# Mutating a nanobody against an FHA domain-containing protein

The target is an FHA domain-containing protein from Pseudomonadota, possibly a single domain of it.

Target sequence: MIKLKHIINGAVVSEIAMTEGDFSIGRNHGNSLQLSGGDVSGKHAVLEVVPNSFLPEQLEITIRDLESTNGTYVNNLLVKEKQIEHGDVIRICSYVYRVFDDQSNVGTQTAYFPQ

Starting nanobody, numbered sequentially: QVQLQESGGGLVQAGGSLRLSCAASGNISSFFSVGWYRQAPGKERELVASIPLGDGTVYADSVKGRFTISRDNAKNTVYLQMNSLKPEDTAVYYCAAEVDLSGSGYYNYDSIKNYWGQGTQVTVSS

Computed backbone of the complex, before any changes:
Amino acid sequence: MIKLKHIINGAVVSEIAMTEGDFSIGRNHGNSLQLSGGDVSGKHAVLEVVPNSFLPEQLEITIRDLESTNGTYVNNLLVKEKQIEHGDVIRICSYVYRVFDDQSNVGTQTAYFPQ
Amino acid sequence: QVQLQESGGGLVQAGGSLRLSCAASGNISSFFSVGWYRQAPGKERELVASIPLGDGTVYADSVKGRFTISRDNAKNTVYLQMNSLKPEDTAVYYCAAEVDLSGSGYYNYDSIKNYWGQGTQVTVSS
């Protein structure tokens, strides 16, 4: 299962499970993930989720920027298109999502609010 | 250093309203995000509402339609208007901010600092 984990103040505040198909992101109501804010383009980016060609039960995700005004970032780098992997950080304006793939053998960490 | 001070908590009857305020010592128009969290007894702290940089808003599903976050940049103050309050809204409410003190431009995960207020109690009686 691949999830996008929304991060604010160093904590996971929500999660979205990825399923096969196109997952659009933007300000307009027709997007799969609607983000508010005038700095977000109406159709900002899309996650293309497809089966792996050799292991079809596994999913591969590619993010594509849809010529957004303010860009799409992966690991602090502006991208037009990039294959997404476990641990990657996607940023659209001030919205930050960490990619989590539970098929990864990476230890889990609970979100922590600093005291 | 950024300091956040909450006010406006108290006791209110179910169905009532409260307005929380968070005064900031920094320029809130430059914060990457500013918002409200809450923690009820025996539960984890959860997001209530946040304003990312720009004019967007993020709300927890449990408060959508009842709570409204806003800010007044001239007063360096963030507000949470809480309407149609329910006993399950009883919690300590915390103001929080994400601040990029490095001046490195847009969001930089390594340079963002998180600041928290002391909290204000909201108690909703049935």
């Amino acid at each position: 299962m691949i999830k996008l984990k929304h991060i604010i103040n160093g904590a996971v505040v929500s999660e979205i499970a990825m399923t096969e198909g196109d997952f659009s992101i933007g300000r307009n109501h027709g997007n799969s993930l609607q983000l508010s804010g005038g700095d977000v383009s109406g159709k900002h980016a899309v996650l293309e989720v497809v089966p792996n060609s050799f292991l079809p039960e596994q999913l591969e995700i590619t993010i594509r920027d849809l010529e957004s005004t303010n860009g799409t970032y992966v690991n602090n780098l502006l991208v037009k298109e990039k294959q997404i992997e476990h641990g990657d950080v996607i940023r659209i304006c001030s919205y930050v999502y960490r990619v989590f793939d539970d098929q990864s053998n990476v230890g889990t960490q609970t979100a922590y609010f600093p005291q | 250093q950024v300091q956040l001070q909450e006010s406006g908590g108290g006791l209110v009857q179910a169905g009532g309203s409260l307005r929380l305020s968070c005064a900031a010592s920094g320029n809130i128009s430059s914060f990457f995000s500013v918002g409200w969290y809450r923690q009820a007894p025996g539960k984890e702290r959860e997001l209530v509402a946040s304003i990312p940089l720009g004019d967007g808003t993020v709300y927890a599903d449990s408060v959508k339609g009842r709570f409204t976050i806003s800010r007044d940049n001239a007063k360096n103050t963030v507000y949470l208007q809480m309407n149609s309050l329910k006993p399950e809204d009883t919690a300590v409410y915390y103001c929080a901010a994400e601040v990029d003190l490095s001046g490195s431009g847009y969001y930089n995960y390594d340079s963002i600092k998180n600041y928290w207020g002391q909290g204000t109690q909201v108690t909703v009686s049935s």

All structures and binding effects described here are predicted by computation, not measured.

## G56E

Problem: How does the nanobody respond to G56E in CDR2?

Solution: Computed binding goes down, so the starting nanobody remains the working design. G56 lies lightly against target S36, G37 and Y95, whereas the mutant cannot be placed reliably. Glycine has no side chain, and the loop may lack room for one here.

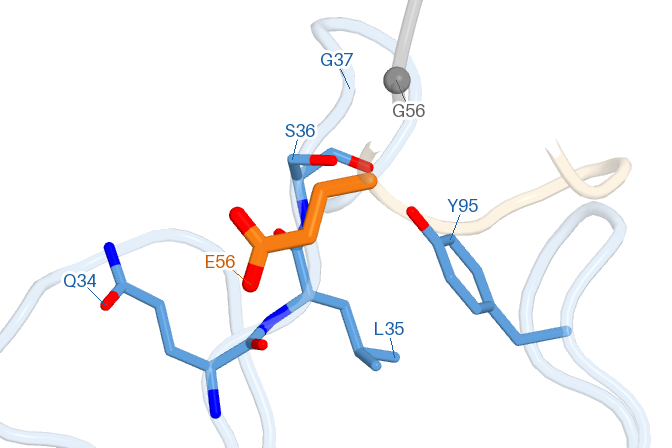
G56E laid onto the earlier pose, with the old residue in gray, the new side chain in orange and target Q34, L35, S36, G37 and Y95 in blue. Here and below, any dashes link polar atoms that lie close in one sampled model; a bond that most other predictions lack is treated as absent in the text.

## A97L and Y107D

Problem: What follows when CDR3 takes both A97L and Y107D?

Solution: Predicted affinity decreases, and neither mutation is kept. The backbone of A97 hydrogen-bonds to target N9, and Y107 rests against target R91 and V96. The mutant has no dependable binding geometry. Leucine may crowd N9, or aspartate may suit the nonpolar V96 poorly, but the two effects cannot be separated.

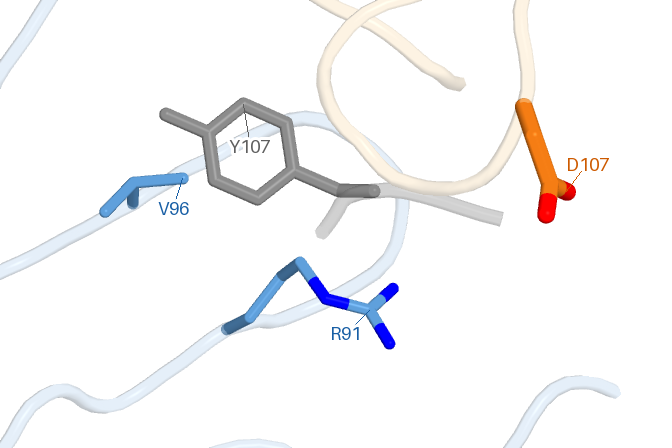
Y107D overlaid on the earlier pose, with target R91 and V96.

## Y106R

Problem: What does Y106R, an aromatic-to-basic swap in CDR3, do?

Solution: The modelled interaction gets weaker, so tyrosine stays. Y106 only grazes target R91, and the mutant's position on the target is uncertain. Repulsion between two positively charged arginines is a plausible cause.

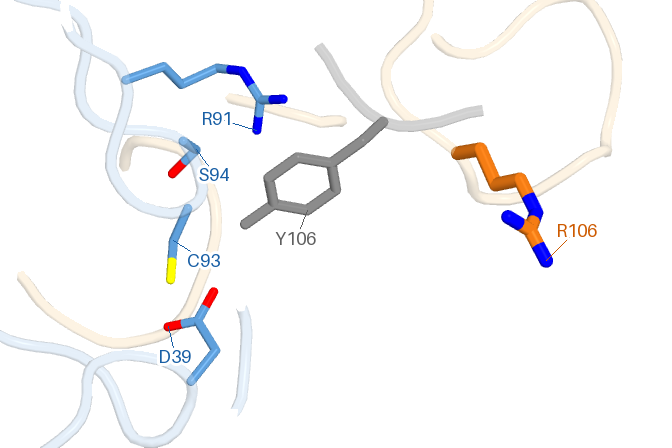
Y106R overlaid on the earlier pose, with target D39, R91, C93 and S94.

## Y107D and N114Q

Problem: How do the CDR3 mutations Y107D and N114Q fare together?

Solution: The mutant is inferior by the score and is set aside. In the working design, Y107 lies against target R91 and V96, while N114 touches and hydrogen-bonds to target N9. No trustworthy complex emerges for the mutant. Glutamine keeps the amide but holds it one carbon farther out, which could spoil that bond, although Y107D could equally be responsible.

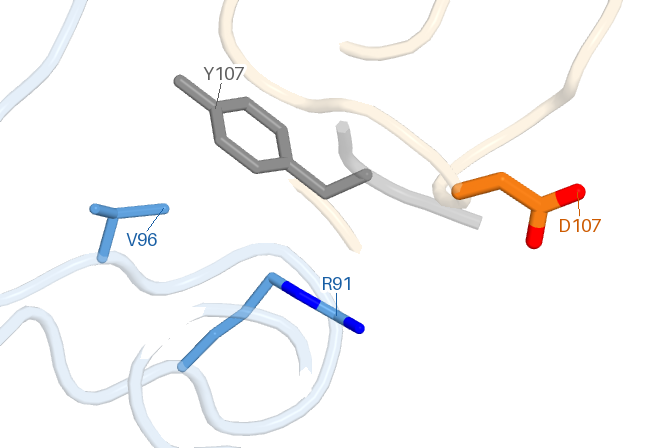
Y107D superimposed on the earlier pose beside target R91 and V96.

## G56I

Problem: What happens when G56I puts a hydrophobic side chain in CDR2?

Solution: Predicted affinity decreases, and glycine is retained. Its light contacts with target S36, G37 and Y95 give way to an uncertain binding mode. Since both a charged and a nonpolar replacement lose ground, glycine's small size or backbone freedom probably matters here.

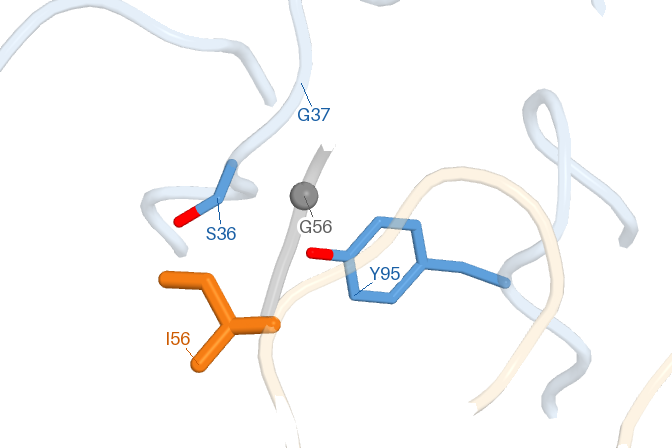
G56I with target S36, G37 and Y95.

## Y107N and Y109R

Problem: What is the effect of replacing two CDR3 tyrosines through Y107N and Y109R?

Solution: Computed binding goes down, leaving the working design unchanged. Y107 leans on target R91 and V96, and Y109 brushes target I7, N76, V96 and R98. The new contacts cannot be read with confidence. Losing both rings may uncover V96, and the added arginine may repel R98, but neither mutation is tested alone.

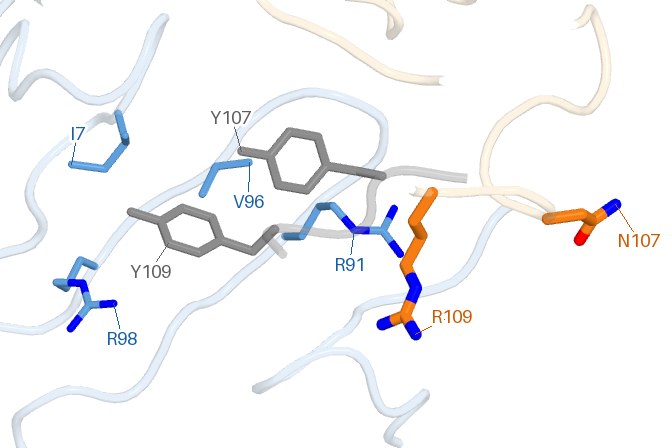
Y109R and Y107N laid onto the earlier pose, with target I7, R91, V96 and R98.

## N114P

Problem: How does N114P, near the end of CDR3, affect the design?

Solution: The modelled interaction gets weaker, and the mutation is dropped. N114 sits against target N9 and hydrogen-bonds to it, while the mutant finds no convincing placement. Proline removes the side-chain amide and constrains the backbone, either of which could disturb this contact.

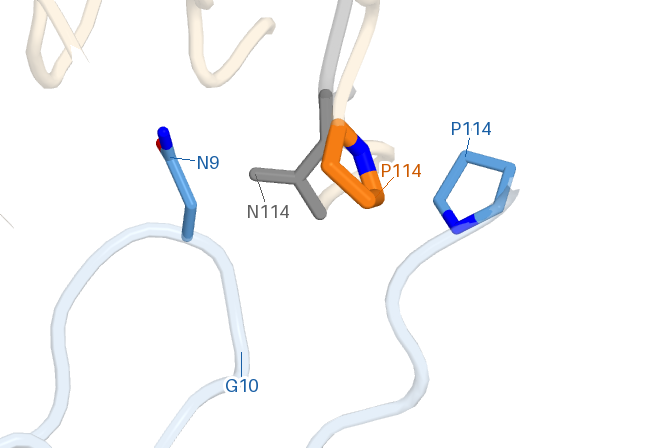
Nanobody mutation N114P with target N9, G10 and P114.

## N114Y

Problem: What if the same position becomes aromatic, with N114Y?

Solution: This mutant is also inferior by the score, so asparagine stays. With the complex poorly defined, nothing can be seen to replace the hydrogen bond to target N9. Tyrosine can form such bonds, but its hydroxyl lies far from the backbone. Together with N114P, this suggests a preference for a short polar side chain.

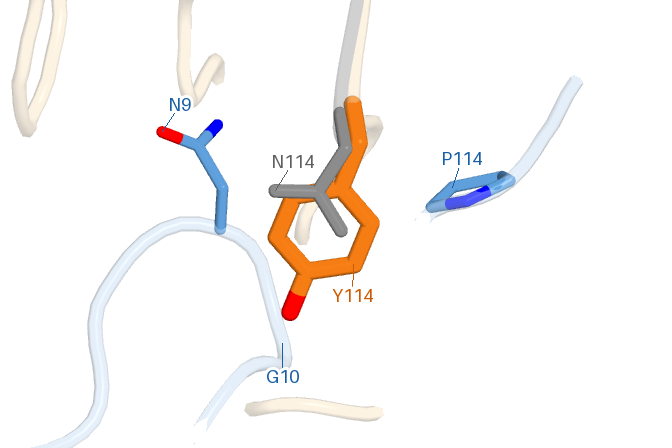
Nanobody mutation N114Y overlaid on the earlier pose, with target N9, G10 and P114.

## A96V

Problem: What comes of A96V at the base of CDR3?

Solution: Predicted affinity decreases, and alanine is kept. A96 makes only marginal contact with target N9, and the valine mutant cannot be positioned with any certainty. A branched side chain might displace the neighbours that hold N9, though so faint a contact does not itself explain the loss.

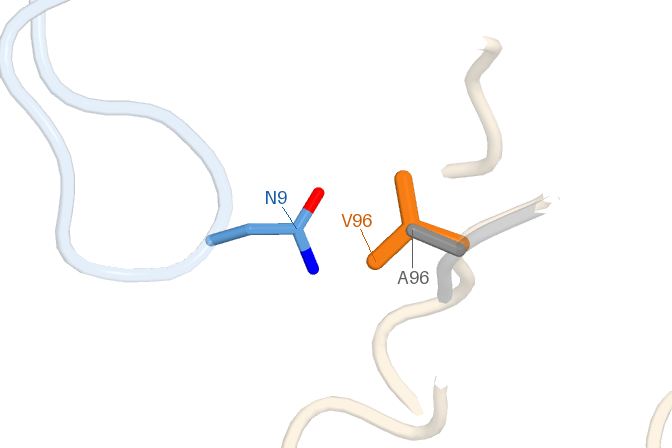
A96V superimposed on the earlier pose beside target N9.

## V34M

Problem: Where does V34M in CDR1 leave the design?

Solution: Computed binding is about the same, and the mutation is not adopted. Neither valine nor methionine keeps a consistent contact with the target. Elsewhere, nanobody N108 gains a hydrogen bond to target N76, which shows that an extra bond need not bring an overall gain.

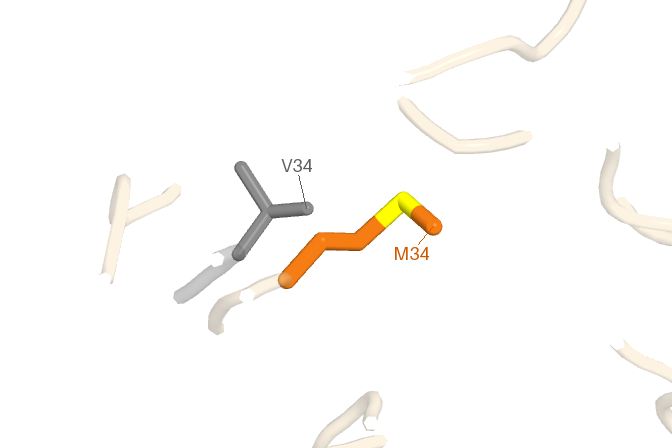
V34M, with no target residue near enough to be drawn.

## S50Q

Problem: How does lengthening a polar CDR2 side chain with S50Q turn out?

Solution: The modelled interaction gets weaker, so serine remains. S50 just reaches target I8, whereas the mutant has no reliable bound arrangement. Glutamine may be too large for the space beside this hydrophobic residue.

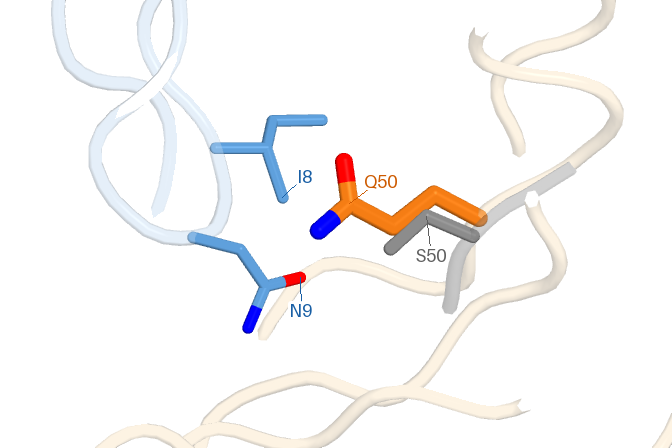
S50Q laid onto the earlier pose, with target I8 and N9.

## V58I and Y109N

Problem: What results from pairing V58I in CDR2 with Y109N in CDR3?

Solution: Computed binding goes down, and the pair is discarded. V58 rests on target H6, while Y109 skims target I7, N76, V96 and R98. How the mutant would sit is unclear. Isoleucine may overfill the space at H6, or asparagine may cover less of the target than the ring does.

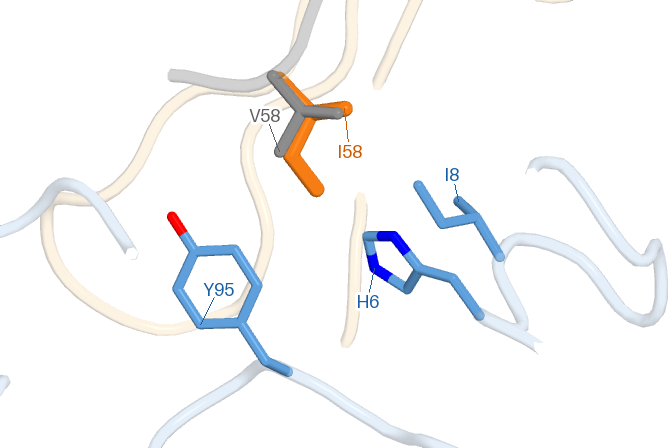
V58I with target H6, I8 and Y95.

## S50K and P52T

Problem: How does CDR2 respond to S50K together with P52T?

Solution: The mutant is inferior by the score, and the working design stands. S50 lightly touches target I8, and P52 lies against target Y95. The model settles on no credible complex for the pair. Lysine, like glutamine, may be too long at position 50, but threonine could also alter the loop and its fit to Y95.

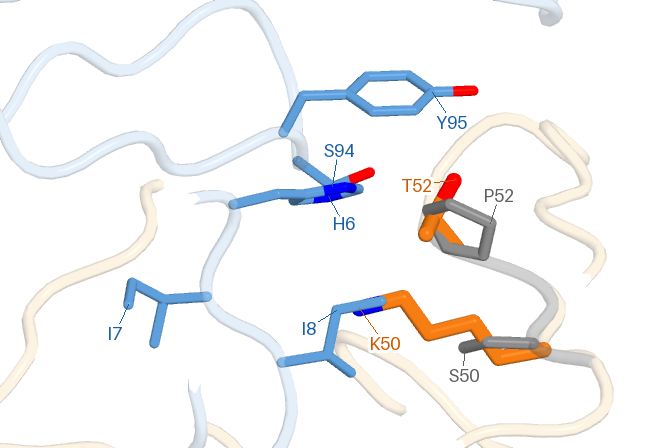
S50K and P52T overlaid on the earlier pose, with target H6, I7, I8, S94 and Y95.

## V58I and Y109L

Problem: What if V58I is combined with Y109L?

Solution: Predicted affinity decreases, so neither is carried forward. The contact of V58 with target H6 and the glancing contacts of Y109 around target V96 give way to an ill-defined complex. Keeping position 109 hydrophobic does not rescue the pair. Both V58I mutants also lose Y109, so the cause remains open.

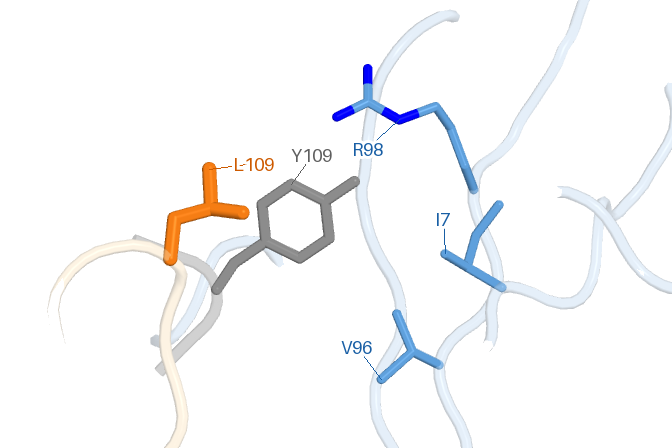
Y109L superimposed on the earlier pose, with target I7, V96 and R98.

## Y107M

Problem: What does Y107M in CDR3 do on its own?

Solution: Computed binding goes up, and this mutant becomes the working design. Tyrosine presses against target R91 and V96, whereas methionine only brushes target N76 and R91. Nanobody N108 also gains a hydrogen bond to N76.

That bond appears with V34M too, without benefit, so the contacts do not fully explain the gain. A flexible, nonpolar side chain may let CDR3 settle more comfortably than the rigid ring does.

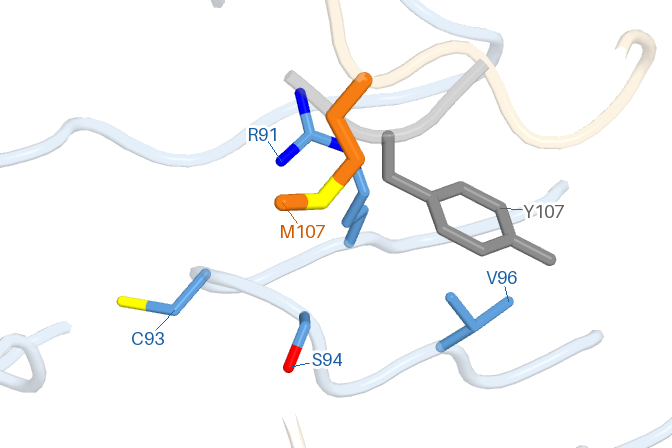
Y107M with target R91, C93, S94 and V96.

## D55G

Problem: With Y107M in place, what is the effect of D55G in CDR2?

Solution: The modelled interaction gets weaker, and aspartate stays. D55 hydrogen-bonds to the backbone of target G38, although it also lies near the similarly charged target D39. Glycine makes no lasting contact. Any relief from repulsion seems to be outweighed by the lost bond or by a looser loop.

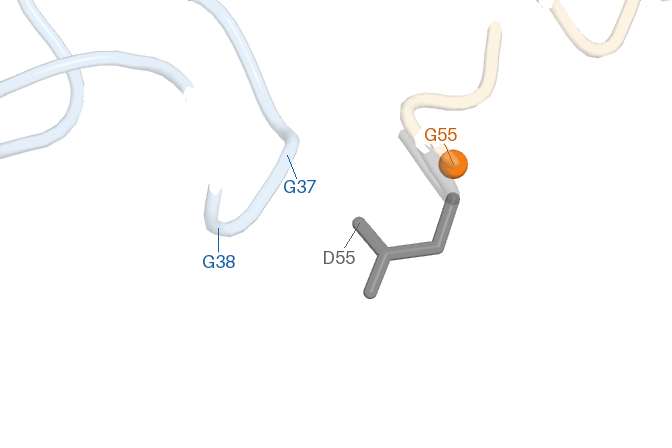
D55G with target G37 and G38.

## L53R and T57L

Problem: How does the working design fare with L53R and T57L in CDR2?

Solution: Predicted affinity increases, and both mutations join Y107M in the working design. L53 has a backbone hydrogen bond to target S94, while R53 only grazes target D39 and S94. Position 57 keeps its bond to target S36, which uses the nanobody's backbone and so does not require threonine.

Nearby, nanobody D55 loses its bond to target G38, but G54 gains a backbone-to-backbone bond with that residue. The backbone of M107 also bonds to target R91. Arginine may complement the acidic D39 as the loop resettles, though neither mutation can be credited alone.

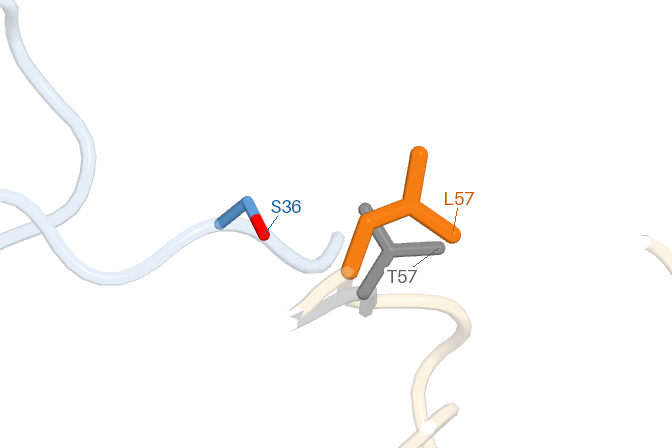
T57L with target S36.

## P52F

Problem: What happens when P52F brings an aromatic ring into CDR2?

Solution: Computed binding goes up by a large margin, and the mutation enters the working design. Proline rests against target Y95, while phenylalanine spans target I8, S94 and Y95. Nanobody V58 now also lies against I8. The larger ring probably fills a mostly hydrophobic space between I8 and Y95 that proline leaves partly empty.

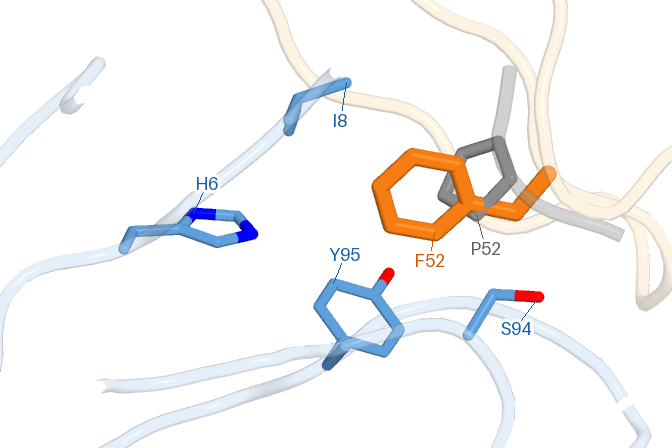
P52F with target H6, I8, S94 and Y95.

## The design with P52F, L53R, T57L and Y107M

The best design overall carries these four mutations and is far superior to the starting nanobody by the score. Its interface is predicted with confidence.

Final sequence: QVQLQESGGGLVQAGGSLRLSCAASGNISSFFSVGWYRQAPGKERELVASIFRGDGLVYADSVKGRFTISRDNAKNTVYLQMNSLKPEDTAVYYCAAEVDLSGSGYMNYDSIKNYWGQGTQVTVSS

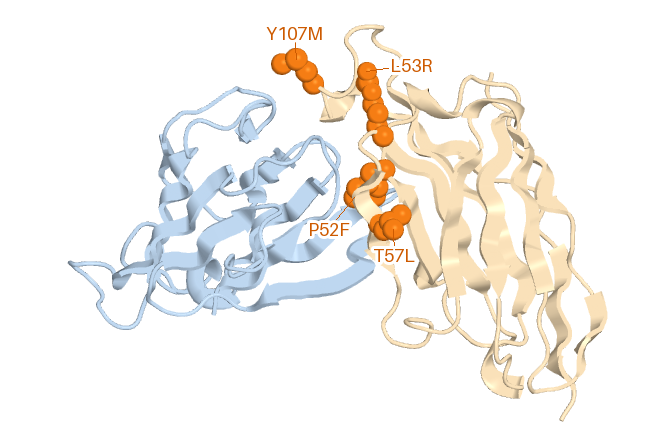
The whole final complex, with the target in pale blue, the nanobody in pale orange and the side chains that differ from the start as orange spheres.

## What this target wants from a binder

The predictions favor a hydrogen-bond network around target N9, supplied by nanobody Y37, E98, N114 and the backbone of A97, with W116 packed alongside. Next to it they favor hydrophobic cover: F52 on target I8, S94 and Y95, V58 on target H6 and I8, and L47 on target V13. The aromatic ring at position 52 gives the largest single step in computed binding.

The target loop from S36 to G38 is held through the backbones of nanobody G54 and L57. The preferred CDR2 keeps D55 and G56 and takes R53 and L57 as a pair.

Around target R91 and V96, the modelled interface mixes rings with polar bonds. Nanobody F32 covers both, Y106 bonds to target D39 and R91, Y109 rests on V96, and Y109 and D110 bond to target N76. At position 107 the predictions favor methionine, which ends up against target Y73.

They disfavor larger side chains at nanobody positions 50, 56 and 96, arginine at 106, glycine at 55, and proline or tyrosine at 114. Aspartate or asparagine at 107, replacements of Y109, and the mutations P52T, V58I, A97L and N114Q lower predicted affinity in pairs but are never tried alone, so the case against each is less certain.